# Mutations in a minibinder against glutathione peroxidase

The target was glutathione peroxidase from leotiomyceta.

Target sequence: MASATTFYDFKPVDKKGEPFNLDSLKGKVVLVVNTASKCGFTPQFKGLENLYQSIKAKHPEDFTILGFPCNQFGSQDPGSNDEIQSFCQVNYGVTFPVLGKLDVNGDNAAPVWTWMKESMPGLMGLKRVKWNFEKFLVSADGKVVGRWASITKPESLEETILKEIEKAKKEGTAASTRTGETTEQAKLS

Starting binder sequence: MSEKERQKRIRESQEEIADKQIVIGQLSRELRINPGDNAEELKENIRYAKKMIAQATERIKELRAL

This is the structural model for those sequences.
């Protein structure tokens, strides 16, 4: 299936409006979250940062979180990309990447979000993102392997994410194992 | 606007209403079970979700009048 679409085929914009190359994340398990700076789940930024730091302490090369600001749910992220980044850093100490604001539903939905929704439908088979702080988990080889609704607290996902990282290490797709093996093979050429 | 596009937008607005009813149910359960320091933020999210339902309801009414 050489033409199968993966997470790495997409280039959503960063905070400066420039394409962010998702293939730079190959080998990392990625938790993808649509975020808002003003909603009842905004304290989840702290939970996401706690999760990020906890997993990075154990697996520094094999995990990241991507936050995508979205204004489609009650206009709760109206600021510019720079204002959103400053808010996240100042108020919650966020150190994981927060990319450019985008739409997750409708005719103008970002292609990566359309792809994730089609790959992993939510409640009752419904594909649409329903509120802020929905979560998708992407494997180390760029496939959607989990999805959770807004009310799921980030910290509750730690065990599931660690299992996905260990699976990636066993399969040789994790950055910590792929880079070592790939580097040795490349030197032999 | 074509009749097919108008009906598509009506269906999308109906889906939005259904989605936000689910969201309100989830927020209301969290507010009941674990209100804590988050109670006012949860209430505000419920208010915003209800506002979105009202806006989608009005949008459906307007589209049906075309």
């Amino acid at each position: 299936m050489a033409s199968a679409t993966t997470f790495y085929d997409f280039k959503p914009v960063d905070k400066k409006g420039e394409p962010f190359n998702l293939d730079s994340l190959k080998g990392k398990v990625v938790l993808v979250v649509n975020t808002a700076s003003k909603c009842g789940f905004t304290p989840q930024f702290k939970g996401l940062e706690n999760l990020y730091q906890s997993i990075k302490a154990k697996h520094p090369e094999d995990f990241t979180i991507l936050g995508f600001p979205c204004n489609q749910f009650g206009s709760q992220d109206p600021g510019s990309n720079d204002e959103i980044q400053s808010f996240c850093q100042v108020n919650y100490g966020v150190t994981f990447p927060v990319l450019g604001k985008l739409d997750v539903n409708g005719d103008n939905a970002a292609p990566v979000w359309t792809w994730m929704k089609e790959s992993m439908p939510g409640l009752m088979g419904l594909k649409r993102v329903k509120w802020n702080f929905e979560k998708f988990l992407v494997s180390a080889d760029g496939k959607v392997v989990g999805r959770w609704a807004s009310i799921t607290k980030p910290e509750s996902l730690e065990e599931t994410i660690l299992k996905e990282i260990e699976k990636a290490k066993k399969e040789g797709t994790a950055a910590s194992t792929r880079t070592g093996e790939t580097t040795e093979q490349a030197k032999l050429s | 606007m074509s009749e097919k596009e108008r009906q598509k937008r009506i269906r999308e607005s109906q889906e939005e209403i259904a989605d936000k009813q689910i969201v309100i149910g989830q927020l209301s359960r969290e507010l009941r079970i674990n209100p804590g320091d988050n109670a006012e933020e949860l209430k505000e999210n419920i208010r915003y979700a209800k506002k979105m339902i009202a806006q989608a309801t009005e949008r459906i009414k307007e589209l049906r009048a075309l």

All structures and binding outcomes were computed, and none was tested by experiment.

## Step 1: Glu41Ala

Versus the starting design, Glu41Ala was predicted to bind about equally well. In binder helix 2, Glu41 had rested against target Gly40 and Pro43, whereas alanine only grazed Gly40. New packing of binder Leu42 with target Phe41, and of binder Met52 with target Gly74, may have offset the loss. The mutation was not kept.

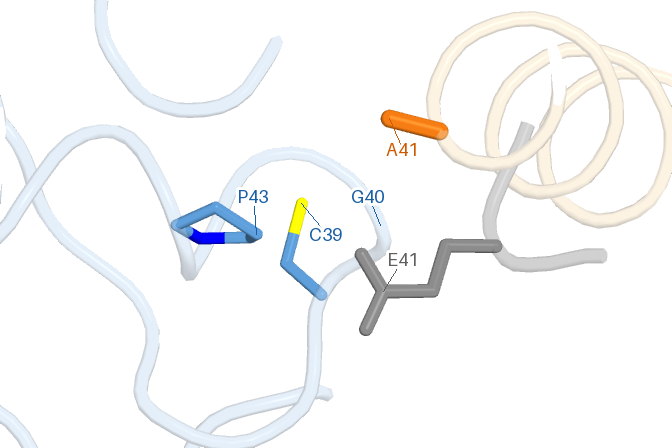
Glu41Ala, with the old side chain gray, the new one orange, and target Cys39, Gly40 and Pro43 blue. Only one of the repeated predictions is pictured each time, with dashes for its possible hydrogen bonds; the discussion ignores those that don't recur across predictions.

## Step 2: Glu30Asp

Glu30Asp was a loss for predicted binding. Glu30, in binder helix 1, had made marginal contact with target Lys153, and the variant could not be placed reliably. A shorter acid might reach the lysine less easily, but so faint a contact explained little. The starting design was retained.

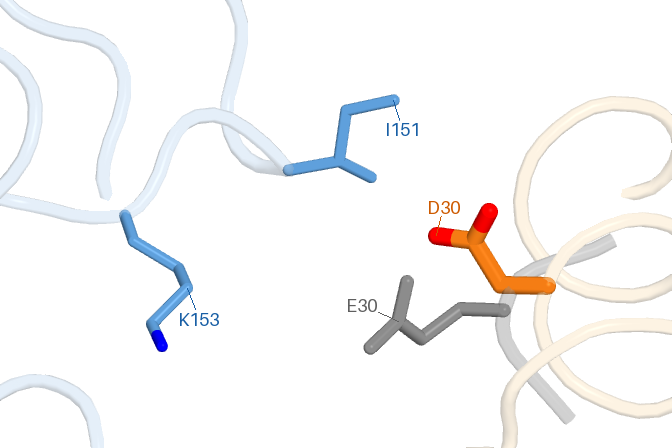
Glu30Asp beside target Ile151 and Lys153.

## Step 3: Leu27Lys

For the Leu27Lys variant, the computed strength of binding shrank. Leu27, in binder helix 1, had lain against target Phe41, and no dependable binding mode emerged with lysine. A charged side chain probably suited the aromatic ring less well, and leucine stayed.

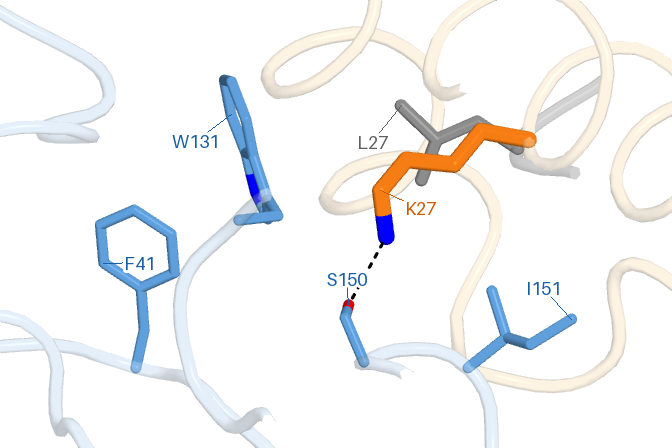
Leu27Lys with target Phe41, Trp131 and Ile151.

## Step 4: Glu41Asp and Met52Trp

Relative to the best design so far, Glu41Asp with Met52Trp made a poorer predicted binder. In binder helix 2, Glu41 had contacted target Gly40 and Pro43, and Met52 had fitted against target Phe73 and Trp131. The variant's placement was uncertain. A rigid indole may not fit where flexible methionine did, but neither mutation was isolated. Both were dropped.

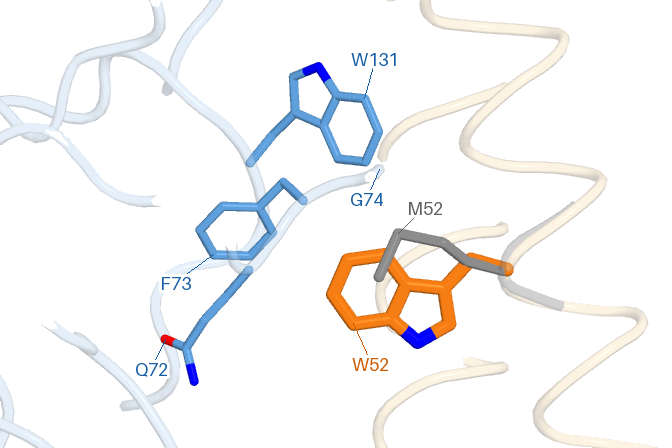
Met52Trp laid onto the earlier design's pose, with target Phe73, Gly74 and Trp131.

## Step 5: Leu42Asn

Within the binder, Leu42Asn increased the predicted affinity for the target. This helix 2 position exchanged a glancing contact with target Phe41 for one with Ile151, while binder Asp37 gained a salt bridge to target Lys153. The benefit may therefore have come indirectly, through the binder's neighboring loop. The mutation was carried forward.

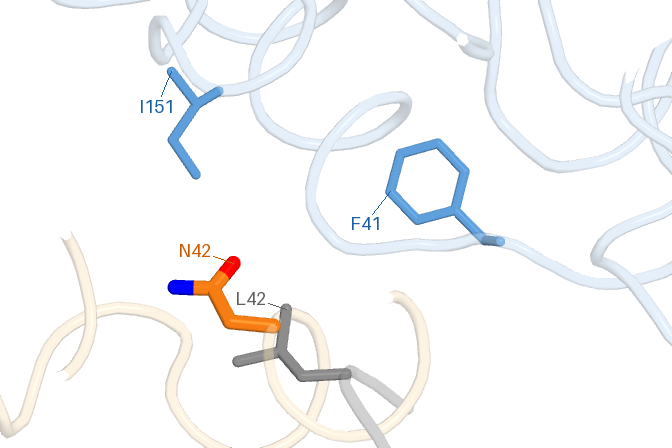
Leu42Asn with target Phe41 and Ile151.

## Step 6: Val23Phe

Versus the best design so far, Val23Phe was predicted to bind far worse. Val23, in binder helix 1, had nestled against target Lys130 and Trp131, and the variant had no reliable placement. The ring was probably too large for that space, and valine was retained.

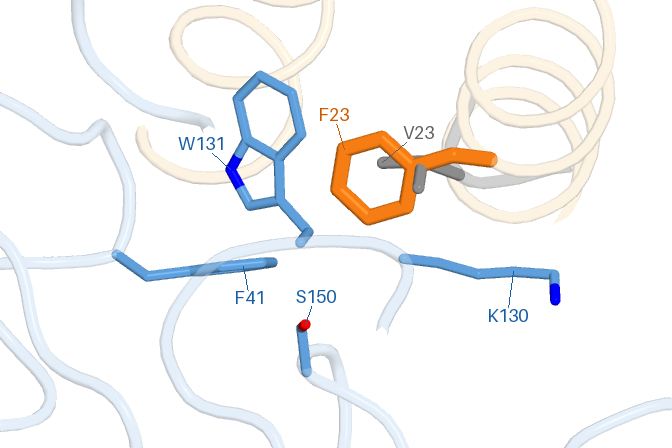
Val23Phe with target Phe41, Lys130 and Trp131.

## Step 7: Asn45Tyr

Asn45Tyr was a large loss for modelled binding. Asn45, in binder helix 2, had sat against target Trp131, while the contacts of tyrosine could not be established. Crowding beside the indole was a plausible cause. The mutation was discarded.

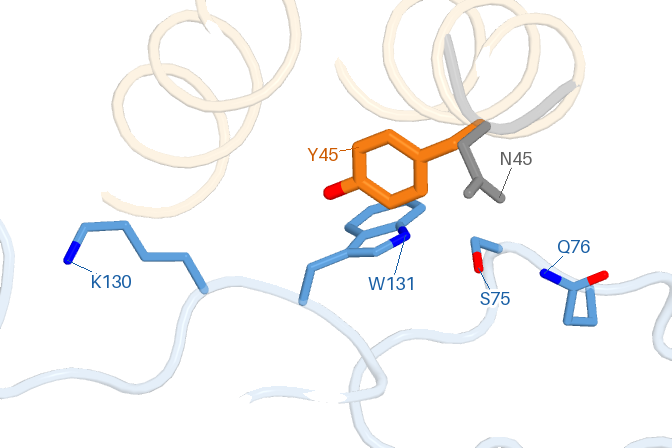
Asn45Tyr laid onto the earlier design's pose, with target Gln76, Lys130 and Trp131.

## Step 8: Val23Trp

For the Val23Trp variant, the expected strength of binding fell sharply. Valine's packing with target Lys130 and Trp131 gave way to an uncertain complex. As with phenylalanine, the result suggested too little room for an aromatic ring, and valine stayed.

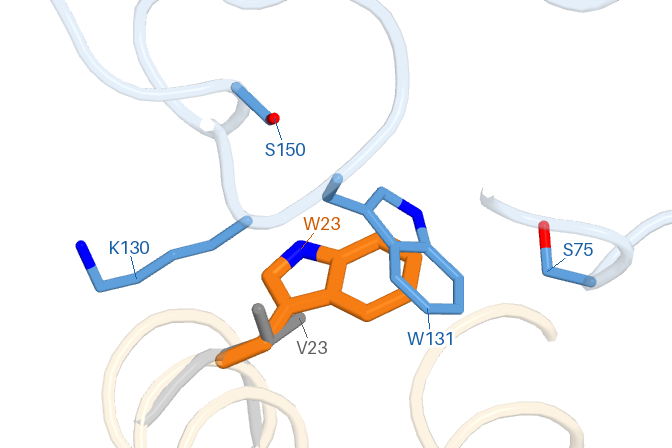
Val23Trp laid onto the earlier design's pose, with target Lys130, Trp131 and Ser150.

## Step 9: Asp19Tyr and Val23Met

Relative to the best design so far, Asp19Tyr with Val23Met made a much poorer predicted binder. Asp19, in binder helix 1, had formed a salt bridge with target Arg128 and, like binder Val23, contacted target Lys130. No trustworthy arrangement was found for the variant. Lost charge, added bulk or both could have been responsible, and neither mutation was kept.

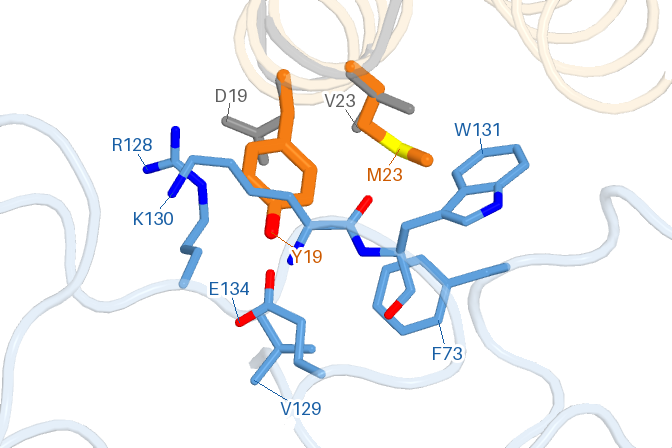
Asp19Tyr and Val23Met laid onto the earlier design's pose, with target Arg128, Lys130 and Trp131.

## Step 10: Gln26Tyr and Ala49Phe

Together, Gln26Tyr and Ala49Phe greatly decreased the computed affinity. Gln26, in binder helix 1, had only brushed target Leu123, Ala149 and Ile151, while Ala49, in helix 2, had lain against target Trp131. The new contacts were unresolved. Phenylalanine may have overfilled a space suited to a methyl group, although the two effects could not be separated. Both mutations were dropped.

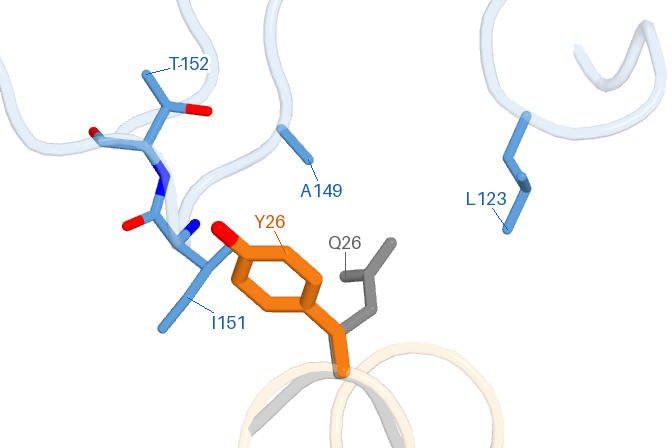
Gln26Tyr laid onto the earlier design's pose, with target Leu123, Ala149 and Ile151.

## Step 11: Lys20Asn and Glu41Pro

Versus the best design so far, Lys20Asn with Glu41Pro was predicted to bind far worse. Lys20, in binder helix 1, had hydrogen-bonded to the backbone of target Lys130 and lain along Trp131, and binder Glu41 had met target Pro43. The variant could not be positioned with confidence. Asparagine lacks lysine's reach and proline can distort a helix, so either may have contributed. Neither was kept.

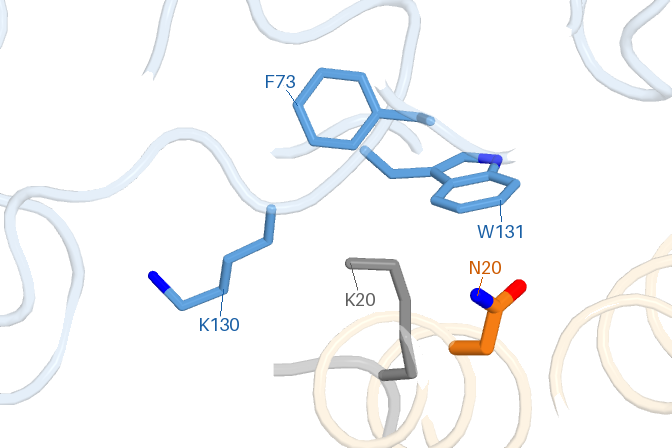
Lys20Asn with target Phe73, Lys130 and Trp131.

## Step 12: Asn38Trp and Glu41Leu

Asn38Trp with Glu41Leu was a large loss for predicted binding. Asn38, in the binder's loop, had lightly touched target Pro43 and Lys153, and binder Glu41 had leaned on the same proline. The variant gave no dependable complex. Larger nonpolar groups may have crowded this region, but the cause could not be assigned to either mutation. Both were discarded.

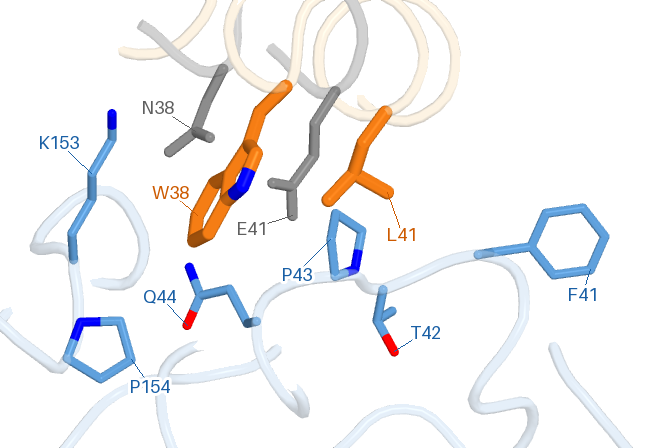
Asn38Trp and Glu41Leu with target Phe41, Pro43 and Lys153.

## Step 13: Glu41Gly

For the Glu41Gly variant, the predicted strength of binding grew substantially. Glycine gave up the packing with target Pro43 and only skimmed Gly40. However, binder Asn38 and Asn45 gained hydrogen bonds to the backbone of target Gly40, and binder Leu27 gained packing with target Phe41.

Removing the side chain, or freeing the backbone, probably let these residues settle against the target. Alanine had brought no such benefit, which suggested an effect particular to glycine, although alanine was tried before Leu42Asn was present. Glu41Gly was carried forward.

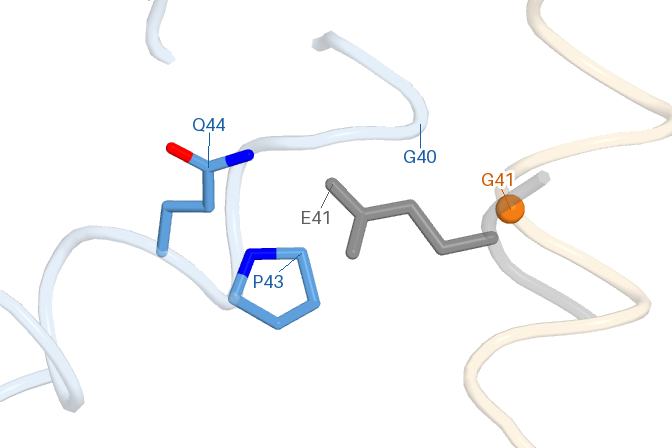
Glu41Gly with target Gly40, Pro43 and Gln44.

## Step 14: Glu15Phe

Relative to the best design so far, Glu15Phe made a roughly equivalent predicted binder. This position in binder helix 1 lost its salt bridge to target Arg128 but still rested against that residue. Aromatic rings can interact favorably with arginine, which may have compensated. Glutamate was retained.

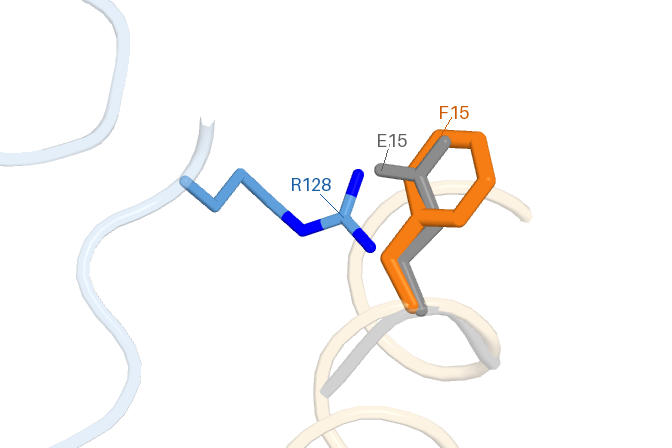
Glu15Phe beside target Arg128.

## Step 15: Asn45Asp

Within the binder, Asn45Asp greatly decreased the expected affinity. Asn45 had hydrogen-bonded to the backbone of target Gly40 and fitted against Gly40 and Trp131, whereas the variant's placement was unreliable. Aspartate is similar in size but charged, and cannot donate a hydrogen bond, so the neutral amide appeared to matter. Asparagine stayed.

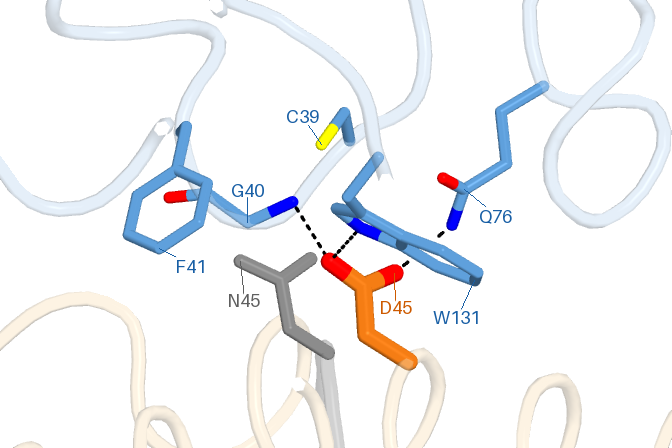
Asn45Asp with target Gly40, Phe41 and Trp131.

## Step 16: Glu12His and Asn45Arg

Versus the best design so far, Glu12His with Asn45Arg was predicted to bind far worse. Glu12, in binder helix 1, had sat near the like charge of target Asp107, and binder Asn45 had engaged target Gly40 and Trp131. No convincing complex emerged. Any relief of repulsion may have been outweighed by arginine's bulk, in keeping with the other losses at position 45, but neither mutation was tested alone. Both were dropped.

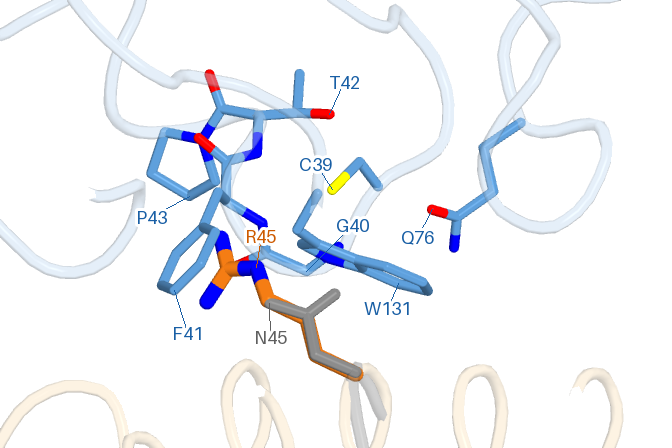
Asn45Arg laid onto the earlier design's pose, with target Gly40, Phe41 and Trp131.

## Step 17: Ala18Val and Tyr48Glu

Ala18Val with Tyr48Glu was a gain for modelled binding. Position 18, in binder helix 1, had no persistent target contact before or after. In binder helix 2, Tyr48 had contacted target Gln76 and Trp131, whereas glutamate lay against Gly74 and Trp131. Binder Asn45 also gained packing with target Phe41. The smaller residue at position 48 may have eased the fit, but an indirect effect of valine could not be excluded. Both mutations were carried forward.

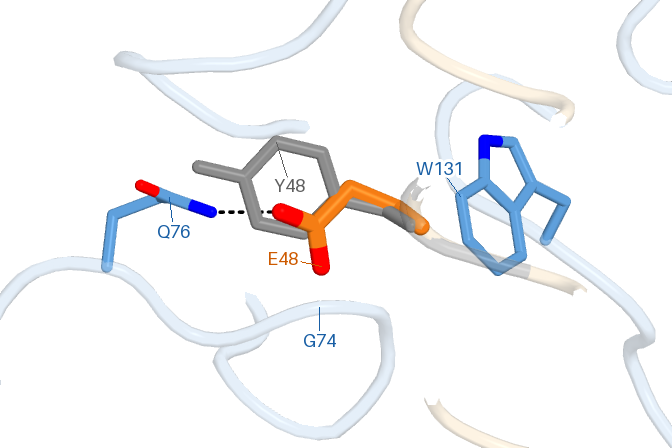
Tyr48Glu with target Gly74, Gln76 and Trp131.

## Step 18: Gly41Asn

For the Gly41Asn variant, the computed strength of binding shrank. Asparagine made fuller contact with target Gly40 than glycine had, but binder Asn38 lost its hydrogen bond to that residue's backbone, and binder Ala49 lost its packing with target Trp131. The side chain seemed to gain local contact at the expense of the wider fit. Glycine was retained.

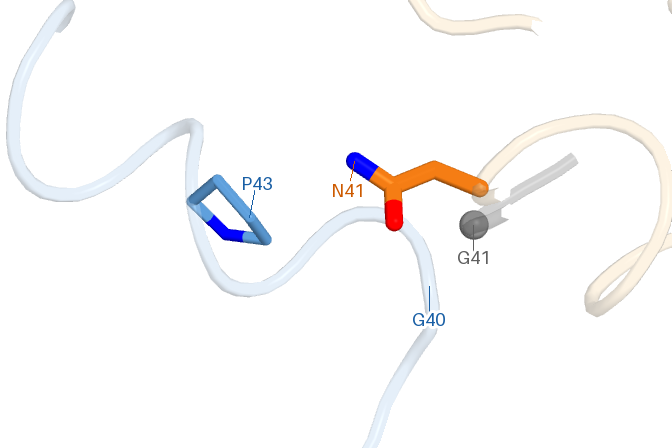
Gly41Asn with target Gly40 and Pro43.

## The design with Ala18Val, Glu41Gly, Leu42Asn and Tyr48Glu

The best design overall combined these four mutations. It was predicted to bind far better than the starting design, and its interface was modelled with confidence.

Final binder sequence: MSEKERQKRIRESQEEIVDKQIVIGQLSRELRINPGDNAEGNKENIREAKKMIAQATERIKELRAL

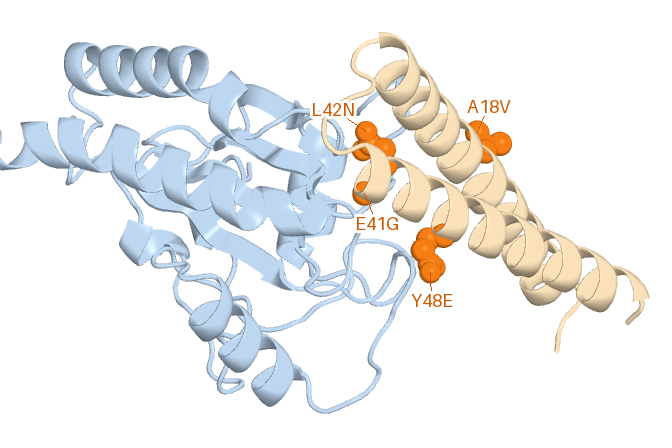
The whole final complex, with the target pale blue, the binder pale orange and the side chains that differ from the start as orange spheres.

The predictions favored a close fit around target Trp131, supplied by binder Lys20, Val23, Asn45, Glu48, Ala49 and Met52. The clearest preferences were for compact valine at position 23 and a small neutral amide at 45. Nearby, they favored nonpolar Leu27 against target Phe41, and glycine at binder position 41, with binder Asn38 and Asn45 bonding to the backbone of target Gly40.

Complementary charges completed the predicted interface: binder Lys8 paired with target Asp107, binder Glu15 and Asp19 with target Arg128, and binder Asp37 with target Lys153, a bridge that appeared with asparagine at position 42. Position 15 also tolerated phenylalanine.

On the binder, the predictions disfavored aromatic residues at 23 and 45, aspartate at 30 and 45, lysine at 27 and asparagine in place of glycine at 41. Larger residues at 19, 26, 38, 49 and 52, and a shorter one at 20, also warranted caution, although that evidence came only from paired mutations.